# Side-chain substitutions in a minibinder against a Spirochaetota (2Fe-2S)-binding protein

A phenylalanine projected from a helix of the target, a (2Fe-2S)-binding protein from Spirochaetota, into a nest of aromatic and methionine side chains on a 63-residue minibinder.

Target sequence: MMIPFTLNGSEVFIDANPGERLVHVLRRFGLAGTKEGCLSGKCGSCMVLLNGNAVPSCIIPIFQVKNTTIMTIEKFAETDAYADIVEGFRLAGVSMCGFCNTGKILTAHTLLEENIKPTKQDINNWFSGNLCRCTSIDDLYAGVRQAGLLRRKRDHGK

Starting binder sequence: QEFFSYEEFKDLYEAYKSFYGGKNATPQNFVKFQLKNMKNPEEKEEYKKFLEKQAKKLEKELQ

In silico complex, binder last:
């Protein structure tokens, strides 16, 4: 089956079985930042933006992405939104264990798109399946709040 | 139409449940999650029928 979609701003067409997992397809494009970590949704290392929503690519069959837009961490890392989240996490001392970085960053981005001043309950709800043991809810709350401040300053600056 | 096996459906659901966890990770919410970003009504309806069939089968197994 030929599957057309937009990947990191470019139109692509792939021939794949409709049940093939998106993470496997993305790695064929050499996108090493989108990792096949646990393949069970436990670590968030396979997170991508599907039409702007943070989803684990290991639970998305390729049929579902037909005529959608996929942005991986490689492309998102080029944005000011990424820079503000990473800096906010650094300032708040959020622990980044490598495998969970992609999931934390993309989940924080989508939360801040929905609510620029998220509550602690928002953090708990949005990160419920994406927490690793190296980062507490309190640390994520502080980091996302810092990222939100930096994003607001950028939007009002100059 | 068969998009993937029932065993693949169960593996995807367990991954969804592990990632999104908590009381709201039901088979029905997994089906809603899978359909959320689909825009073509015909493809969405075909996929929905497949997913609902698998979800009913899983719900019976969980009895």
């Amino acid at each position: 089956m030929m599957i057309p979609f937009t990947l990191n701003g470019s139109e692509v067409f792939i021939d794949a079985n409709p049940g093939e997992r998106l993470v496997h397809v993305l790695r064929r494009f050499g996108l090493a930042g989108t990792k096949e970590g646990c393949l069970s949704g436990k670590c968030g290392s396979c997170m991508v933006l599907l039409n702007g929503n943070a989803v684990p690519s290991c639970i998305i069959p390729i049929f579902q992405v037909k005529n959608t837009t996929i942005m991986t961490i490689e492309k998102f890392a080029e944005t000011d939104a990424y820079a503000d989240i990473v800096e906010g996490f650094r300032l708040a001392g959020v622990s980044m264990c490598g495998f969970c970085n992609t999931g934390k960053i993309l989940t924080a981005h989508t939360l801040l798109e929905e609510n620029i001043k998220p509550t602690k309950q928002d953090i708990n709800n949005w990160f419920s399946g994406n927490l690793c043991r190296c980062t507490s809810i309190d640390d994520l709350y502080a980091g996302v709040r810092q990222a939100g401040l930096l994003r607001r300053k950028r939007d009002h600056g100059k | 139409q068969e998009f993937f096996s029932y065993e693949e459906f169960k593996d995807l659901y367990e991954a969804y449940k592990s990632f999104y966890g908590g009381k709201n990770a039901t088979p029905q919410n997994f089906v809603k999650f899978q359909l959320k970003n689909m825009k073509n009504p015909e493809e969405k309806e075909e996929y929905k029928k497949f997913l609902e069939k698998q979800a009913k089968k899983l719900e019976k197994e969980l009895q």

That residue, target F63, met binder F3, M38 and Y47. Nearby, target I59 lay against L12 and Y16 of the binder's first helix and F33 of its second. All structures and binding outcomes described here were predicted by computer, and none was measured.

## Trial 1: N37G

Predicted affinity after N37G stood about level with that of the starting design. This loop asparagine had rested on target L50, whereas glycine only grazed target N51 and T68, suggesting that the original packing mattered little. The substitution was not kept.

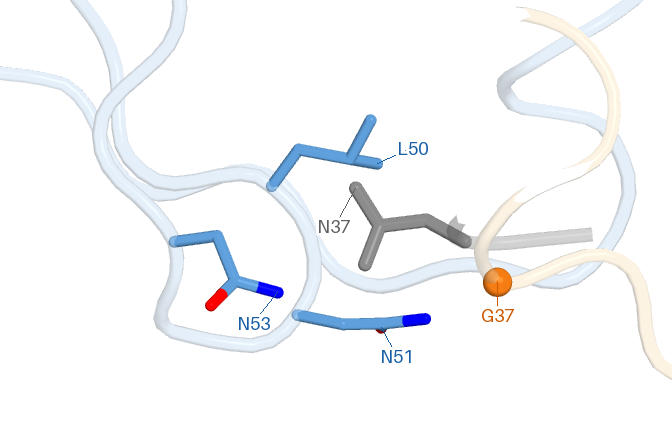
N37G near target L50, N51 and N53, with the old side chain gray, the new residue orange and target residues blue. Throughout, dashed lines are the polar contacts of just the one model drawn; a bond that most other predictions lack is treated as absent in the text.

## Trial 2: F19Y

With F19Y, modeled association was on par with the start, so F19 stayed. Both rings reached from the first helix to target G41, M47 and P56. A backbone hydrogen bond moved from target G129 to G41, perhaps an even exchange.

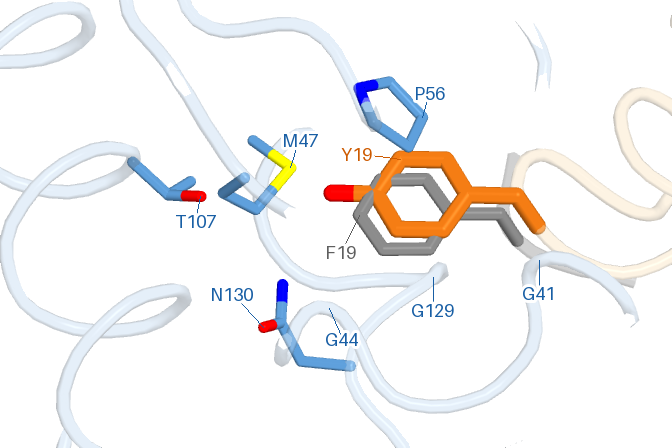
F19Y among target G41, M47, P56 and G129.

## Trial 3: F33Y

For F33Y, the computed binding verdict was neutral, and the substitution was set aside. Phenylalanine had covered the hydrophobic target residues V55, I59 and I60. The more polar tyrosine held only I59, at no evident cost.

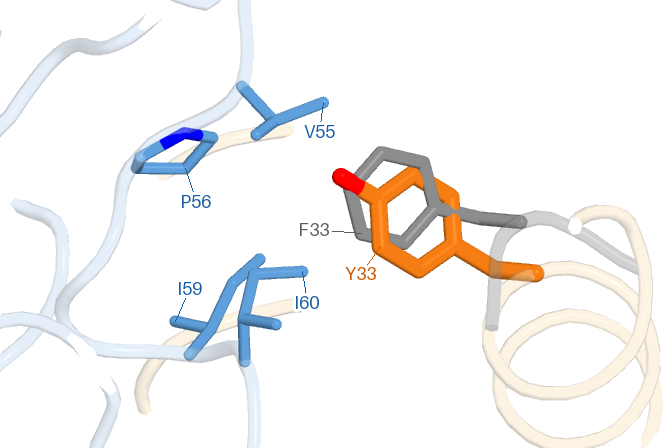
F33Y beside target V55, I59 and I60.

## Trial 4: A15Y

When A15Y was modeled, the complex was about as stable as before, and alanine stayed. In the first helix, A15 had touched target S40. Tyrosine reached target R21, C38, L39 and I59 and hydrogen-bonded to R21 and E36, while binder F19 slipped off target G41. The extra contacts brought no clear gain.

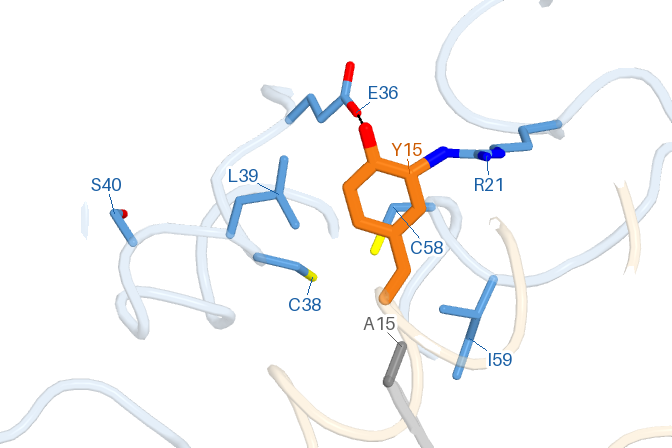
A15Y with target R21, E36, C38, L39, S40 and I59.

## Trial 5: L12E

The predicted effect of L12E on binding was detrimental, and it was rejected. Leucine had packed against target I59, but the variant could not be placed reliably. Putting a carboxylate against a hydrophobic side chain plausibly cost it favorable contact with water.

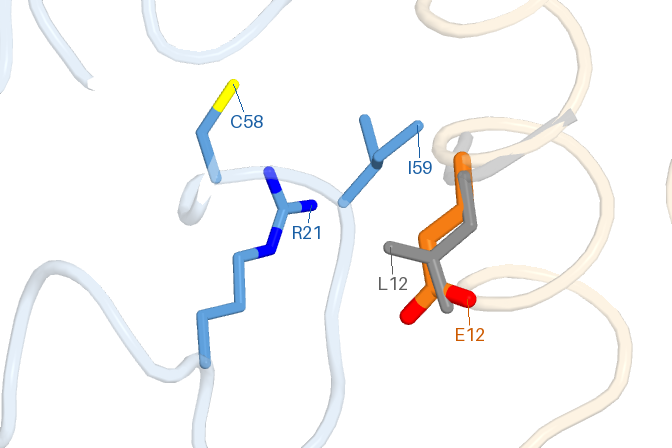
L12E overlaid on the earlier design's pose, near target R21, C58 and I59.

## Trial 6: F33L

In predicted binding, the F33L variant was essentially unchanged, and it was not adopted. The smaller leucine lost target V55 and I60 and only brushed I59. Binder L12 gained contact with target P61, which may have compensated.

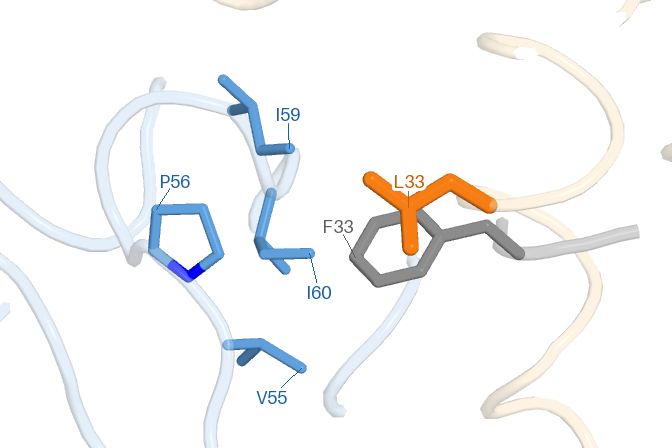
F33L facing target V55, I59 and I60.

## Trial 7: F33H

Computed affinity after F33H roughly matched that of the best design so far, which remained the starting sequence. Histidine, like tyrosine, retained only target I59. The broader hydrophobic reach of phenylalanine therefore seemed dispensable.

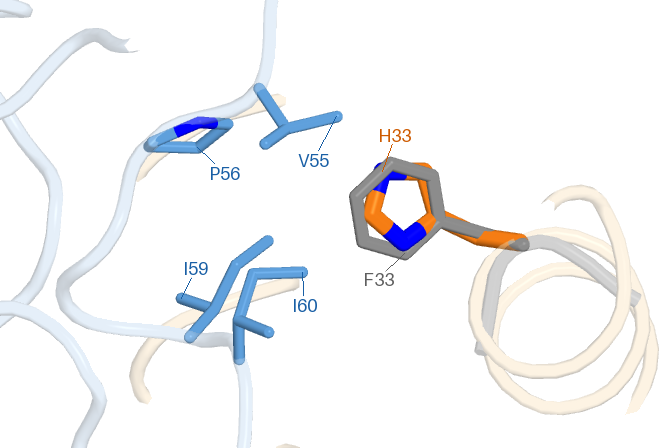
F33H alongside target V55, I59 and I60.

## Trial 8: F4M

The binder carrying F4M was expected to associate about as well as the start, and F4 was retained. In this loop near the binder's N terminus, flexible methionine gave up target G19 but preserved nonpolar packing against P61, which apparently sufficed.

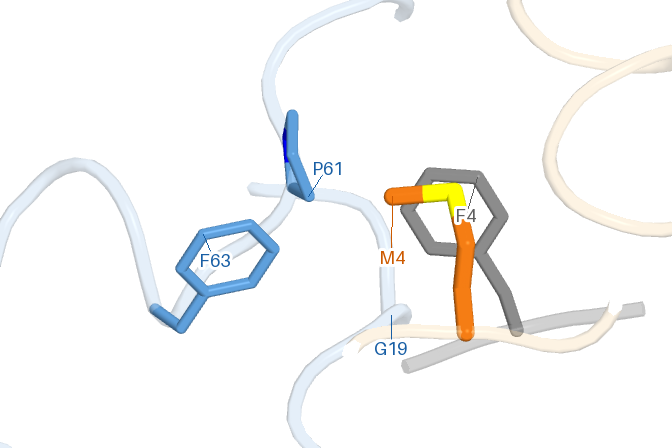
F4M near target G19, P61 and F63.

## Trial 9: Q34R

The prediction for Q34R was unfavorable, and it was dropped. From the second helix, glutamine had hydrogen-bonded to the backbone of target I59, touched P61 and made a backbone hydrogen bond to Q64. The variant's placement was uncertain, so a poor fit for the long, charged arginine was only a possible explanation.

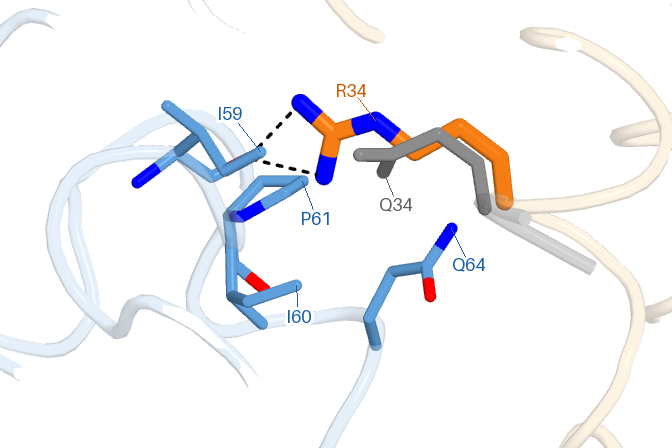
Q34R with target I59, P61 and Q64.

## Trial 10: E14I

Modeling E14I left the stability of the complex about the same, and it was passed over. This first-helix glutamate had scarcely reached target S40, and isoleucine found no lasting contact, as might be expected at the edge of an interface.

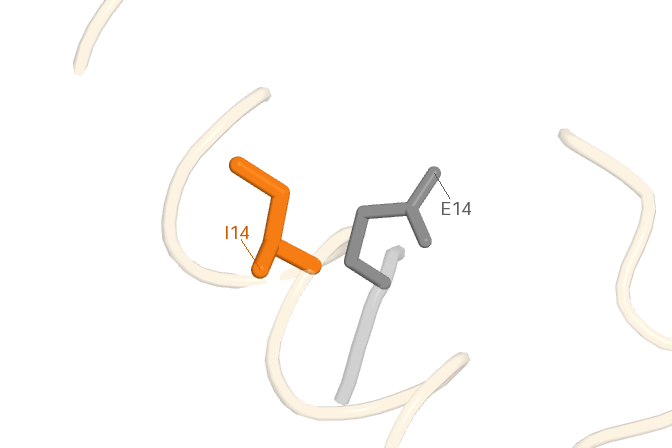
E14I, with no target residue close enough to be drawn.

## Trial 11: S18Q

The computed effect of S18Q on binding was neutral, so serine stayed. From the first helix, it had skimmed target S40, G41, K42 and G129. The longer glutamine settled against K42, apparently too modest a contact to matter.

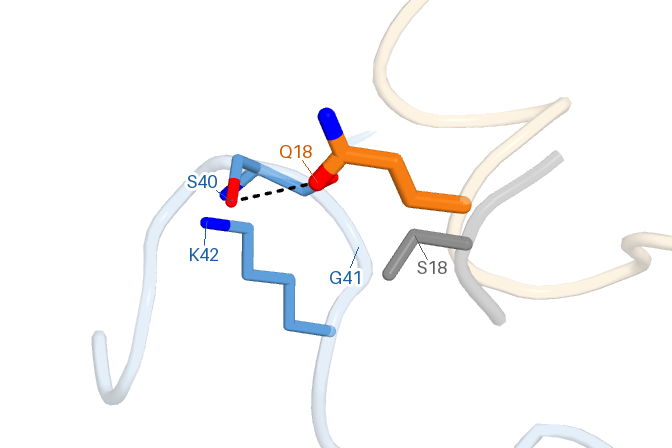
S18Q beside target S40, G41 and K42.

## Trial 12: F19I

Modeled binding of the F19I variant was little changed, and it was not kept. Branched isoleucine held target P56 but lost the ring's other contacts and the backbone hydrogen bond to target G129. The contacts did not explain why so much loss was tolerated.

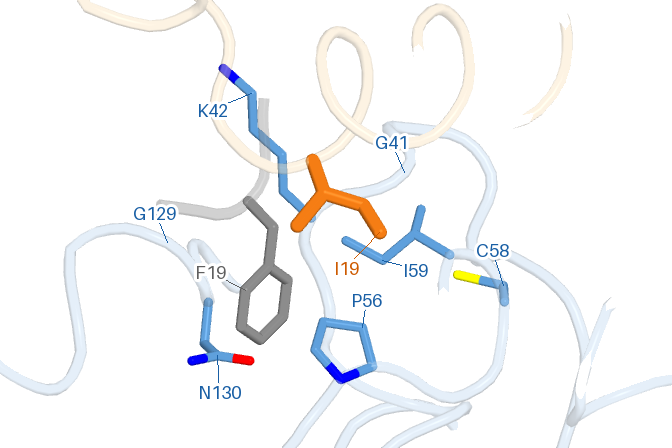
F19I among target G41, P56, I59 and G129.

## Trial 13: A15N

Expected affinity after A15N stood close to that of the start, which remained the best design so far. Asparagine exchanged alanine's packing against target S40 for glancing contacts with R21, C58 and I59, and its amide found no steady hydrogen bond to the target.

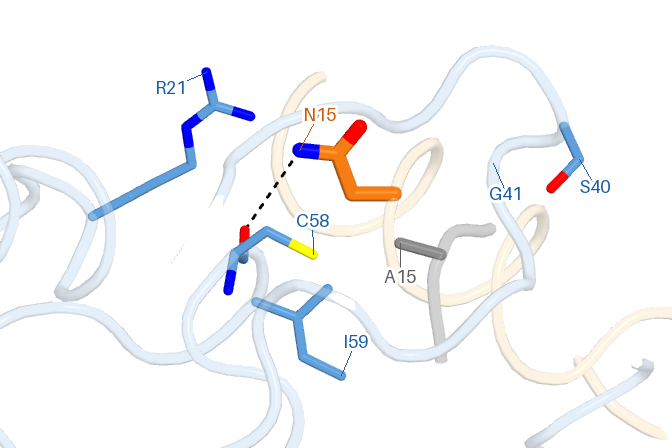
A15N near target R21, S40, C58 and I59.

## Trial 14: Q34N

For the binder carrying Q34N, predicted association was strongly favored over the best design so far, and the substitution was carried forward. Shorter by one methylene, asparagine left target I59 and P61 to pack against Q64 and hydrogen-bond with it.

Other binder residues responded: Y47 gained a hydrogen bond to target Q64, N37 gained one to target N51, and S18 met target K42. The shorter amide probably let several polar groups align together, so the benefit may have extended well beyond the substituted residue.

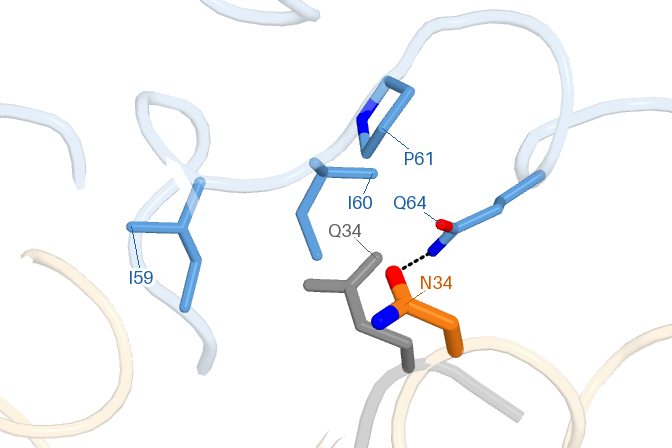
Q34N beside target I59, P61 and Q64.

## Trial 15: N37Y

Adding N37Y to the Q34N design drew an unfavorable binding prediction, and it was rejected. Tyrosine traded the loop's hydrogen bond with target N51 for packing against L50, N53 and V55. Binder N34 and Y47 both lost their hydrogen bonds to target Q64, suggesting that the bulky ring disturbed the polar network.

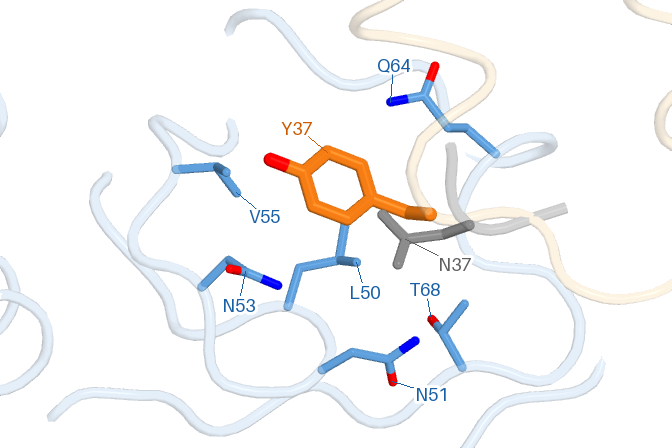
N37Y with target L50, N51, N53, V55 and Q64.

## Trial 16: Y16F

When Y16F was modeled, the complex was about as stable as with Q34N alone, and tyrosine stayed. Either ring lay against target I59, so the hydroxyl appeared unnecessary, although binder Y47 lost its packing against target Q64.

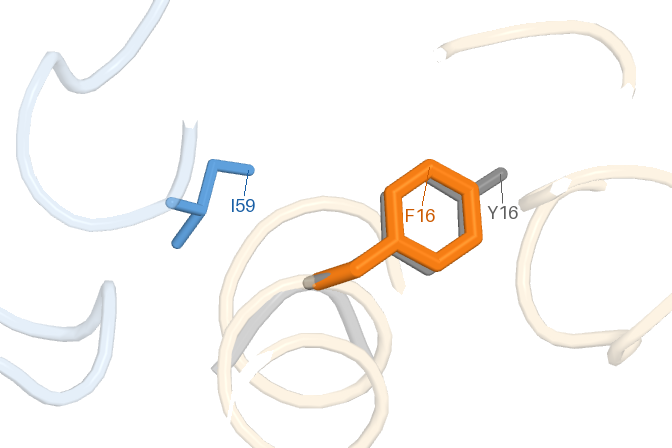
Y16F next to target I59.

## Trial 17: E43Q

E43Q had a detrimental effect on computed binding and was discarded. The third-helix glutamate had formed a salt bridge with target K66. Glutamine, similar in size but uncharged, lay against target F63 instead, and binder N37 lost its hydrogen bond to target N51. The charge pair probably helped position this side of the binder.

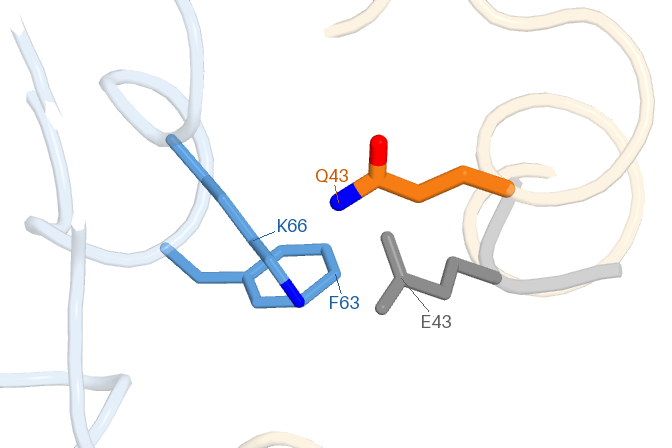
E43Q near target F63 and K66.

## Trial 18: E8L

In predicted binding, the E8L variant was improved, and the substitution joined Q34N in the best design so far. This first-helix glutamate had paired with target R21. Leucine instead packed against target G19, while binder N37 added packing against target N51. Nonpolar contact may have been worth more here than a salt bridge competing with water.

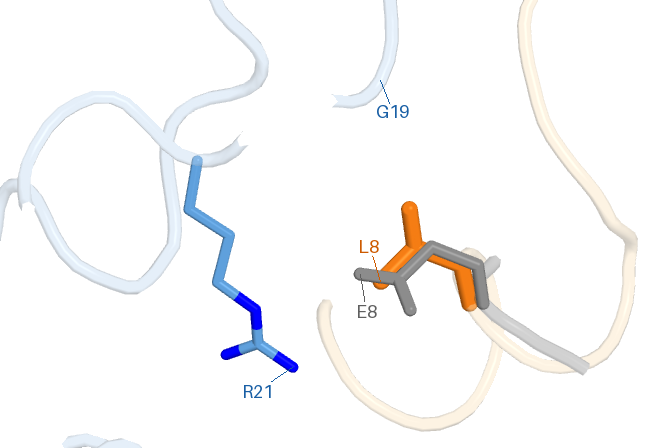
E8L beside target G19 and R21.

## Trial 19: Y47W

Modeled affinity after Y47W fell far below that of the best design so far, and tyrosine was retained. From the third helix, it had packed against target F63 and Q64 and hydrogen-bonded to Q64. Tryptophan kept F63 and reached target P18 but lost Q64. Binder F3, Y20 and F33 also lost contacts, suggesting that the larger ring shifted the wider interface.

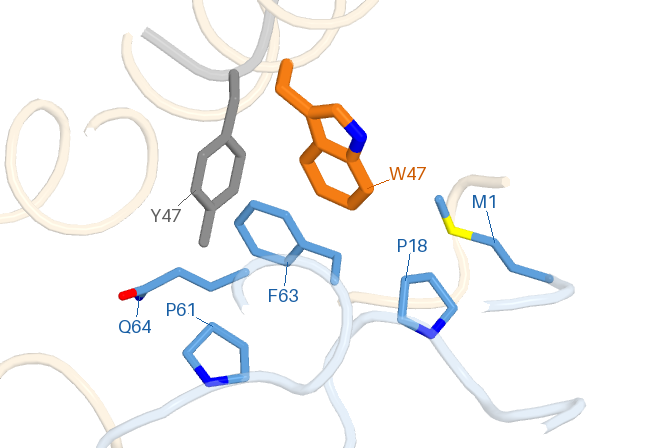
Y47W among target P18, P61, F63 and Q64.

## The resulting design

The best design overall carried Q34N and E8L. It was predicted to bind far better than the start, with a confidently modeled interface.

Final binder sequence: QEFFSYELFKDLYEAYKSFYGGKNATPQNFVKFNLKNMKNPEEKEEYKKFLEKQAKKLEKELQ

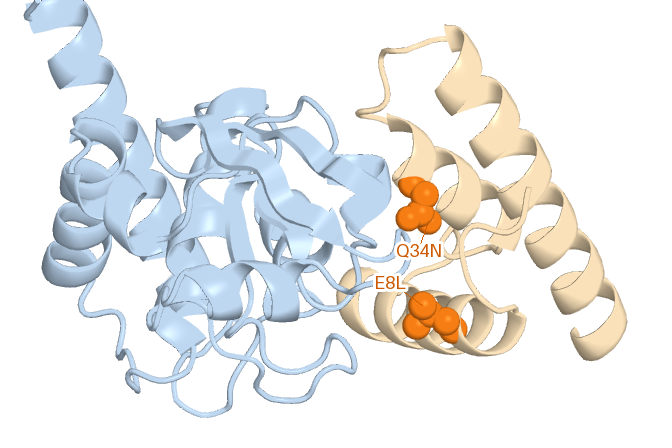
The final complex, with the target pale blue, the binder pale orange and the E8L and Q34N side chains as orange spheres.

## What this target wants from a binder

The predictions favored a closely fitted polar network beside target F63: a short amide at binder position 34 and tyrosine at 47, both bonded to target Q64, with asparagine at 37 bonded to target N51. They also favored a negative charge at binder position 43, facing target K66.

Along the binder's first helix, they favored leucine over glutamate at positions 8 and 12, against target G19 and I59 respectively. Binder positions 4, 16, 19 and 33 supplied further packing but tolerated the replacements tried, while substitutions at 14, 15 and 18 offered no clear gain.

The predictions argued against glutamate at binder position 12, arginine at 34, tyrosine at 37, loss of charge at 43 and, above all, tryptophan at 47. Near target Q64, preserving the hydrogen bonds appeared to matter more than adding bulk.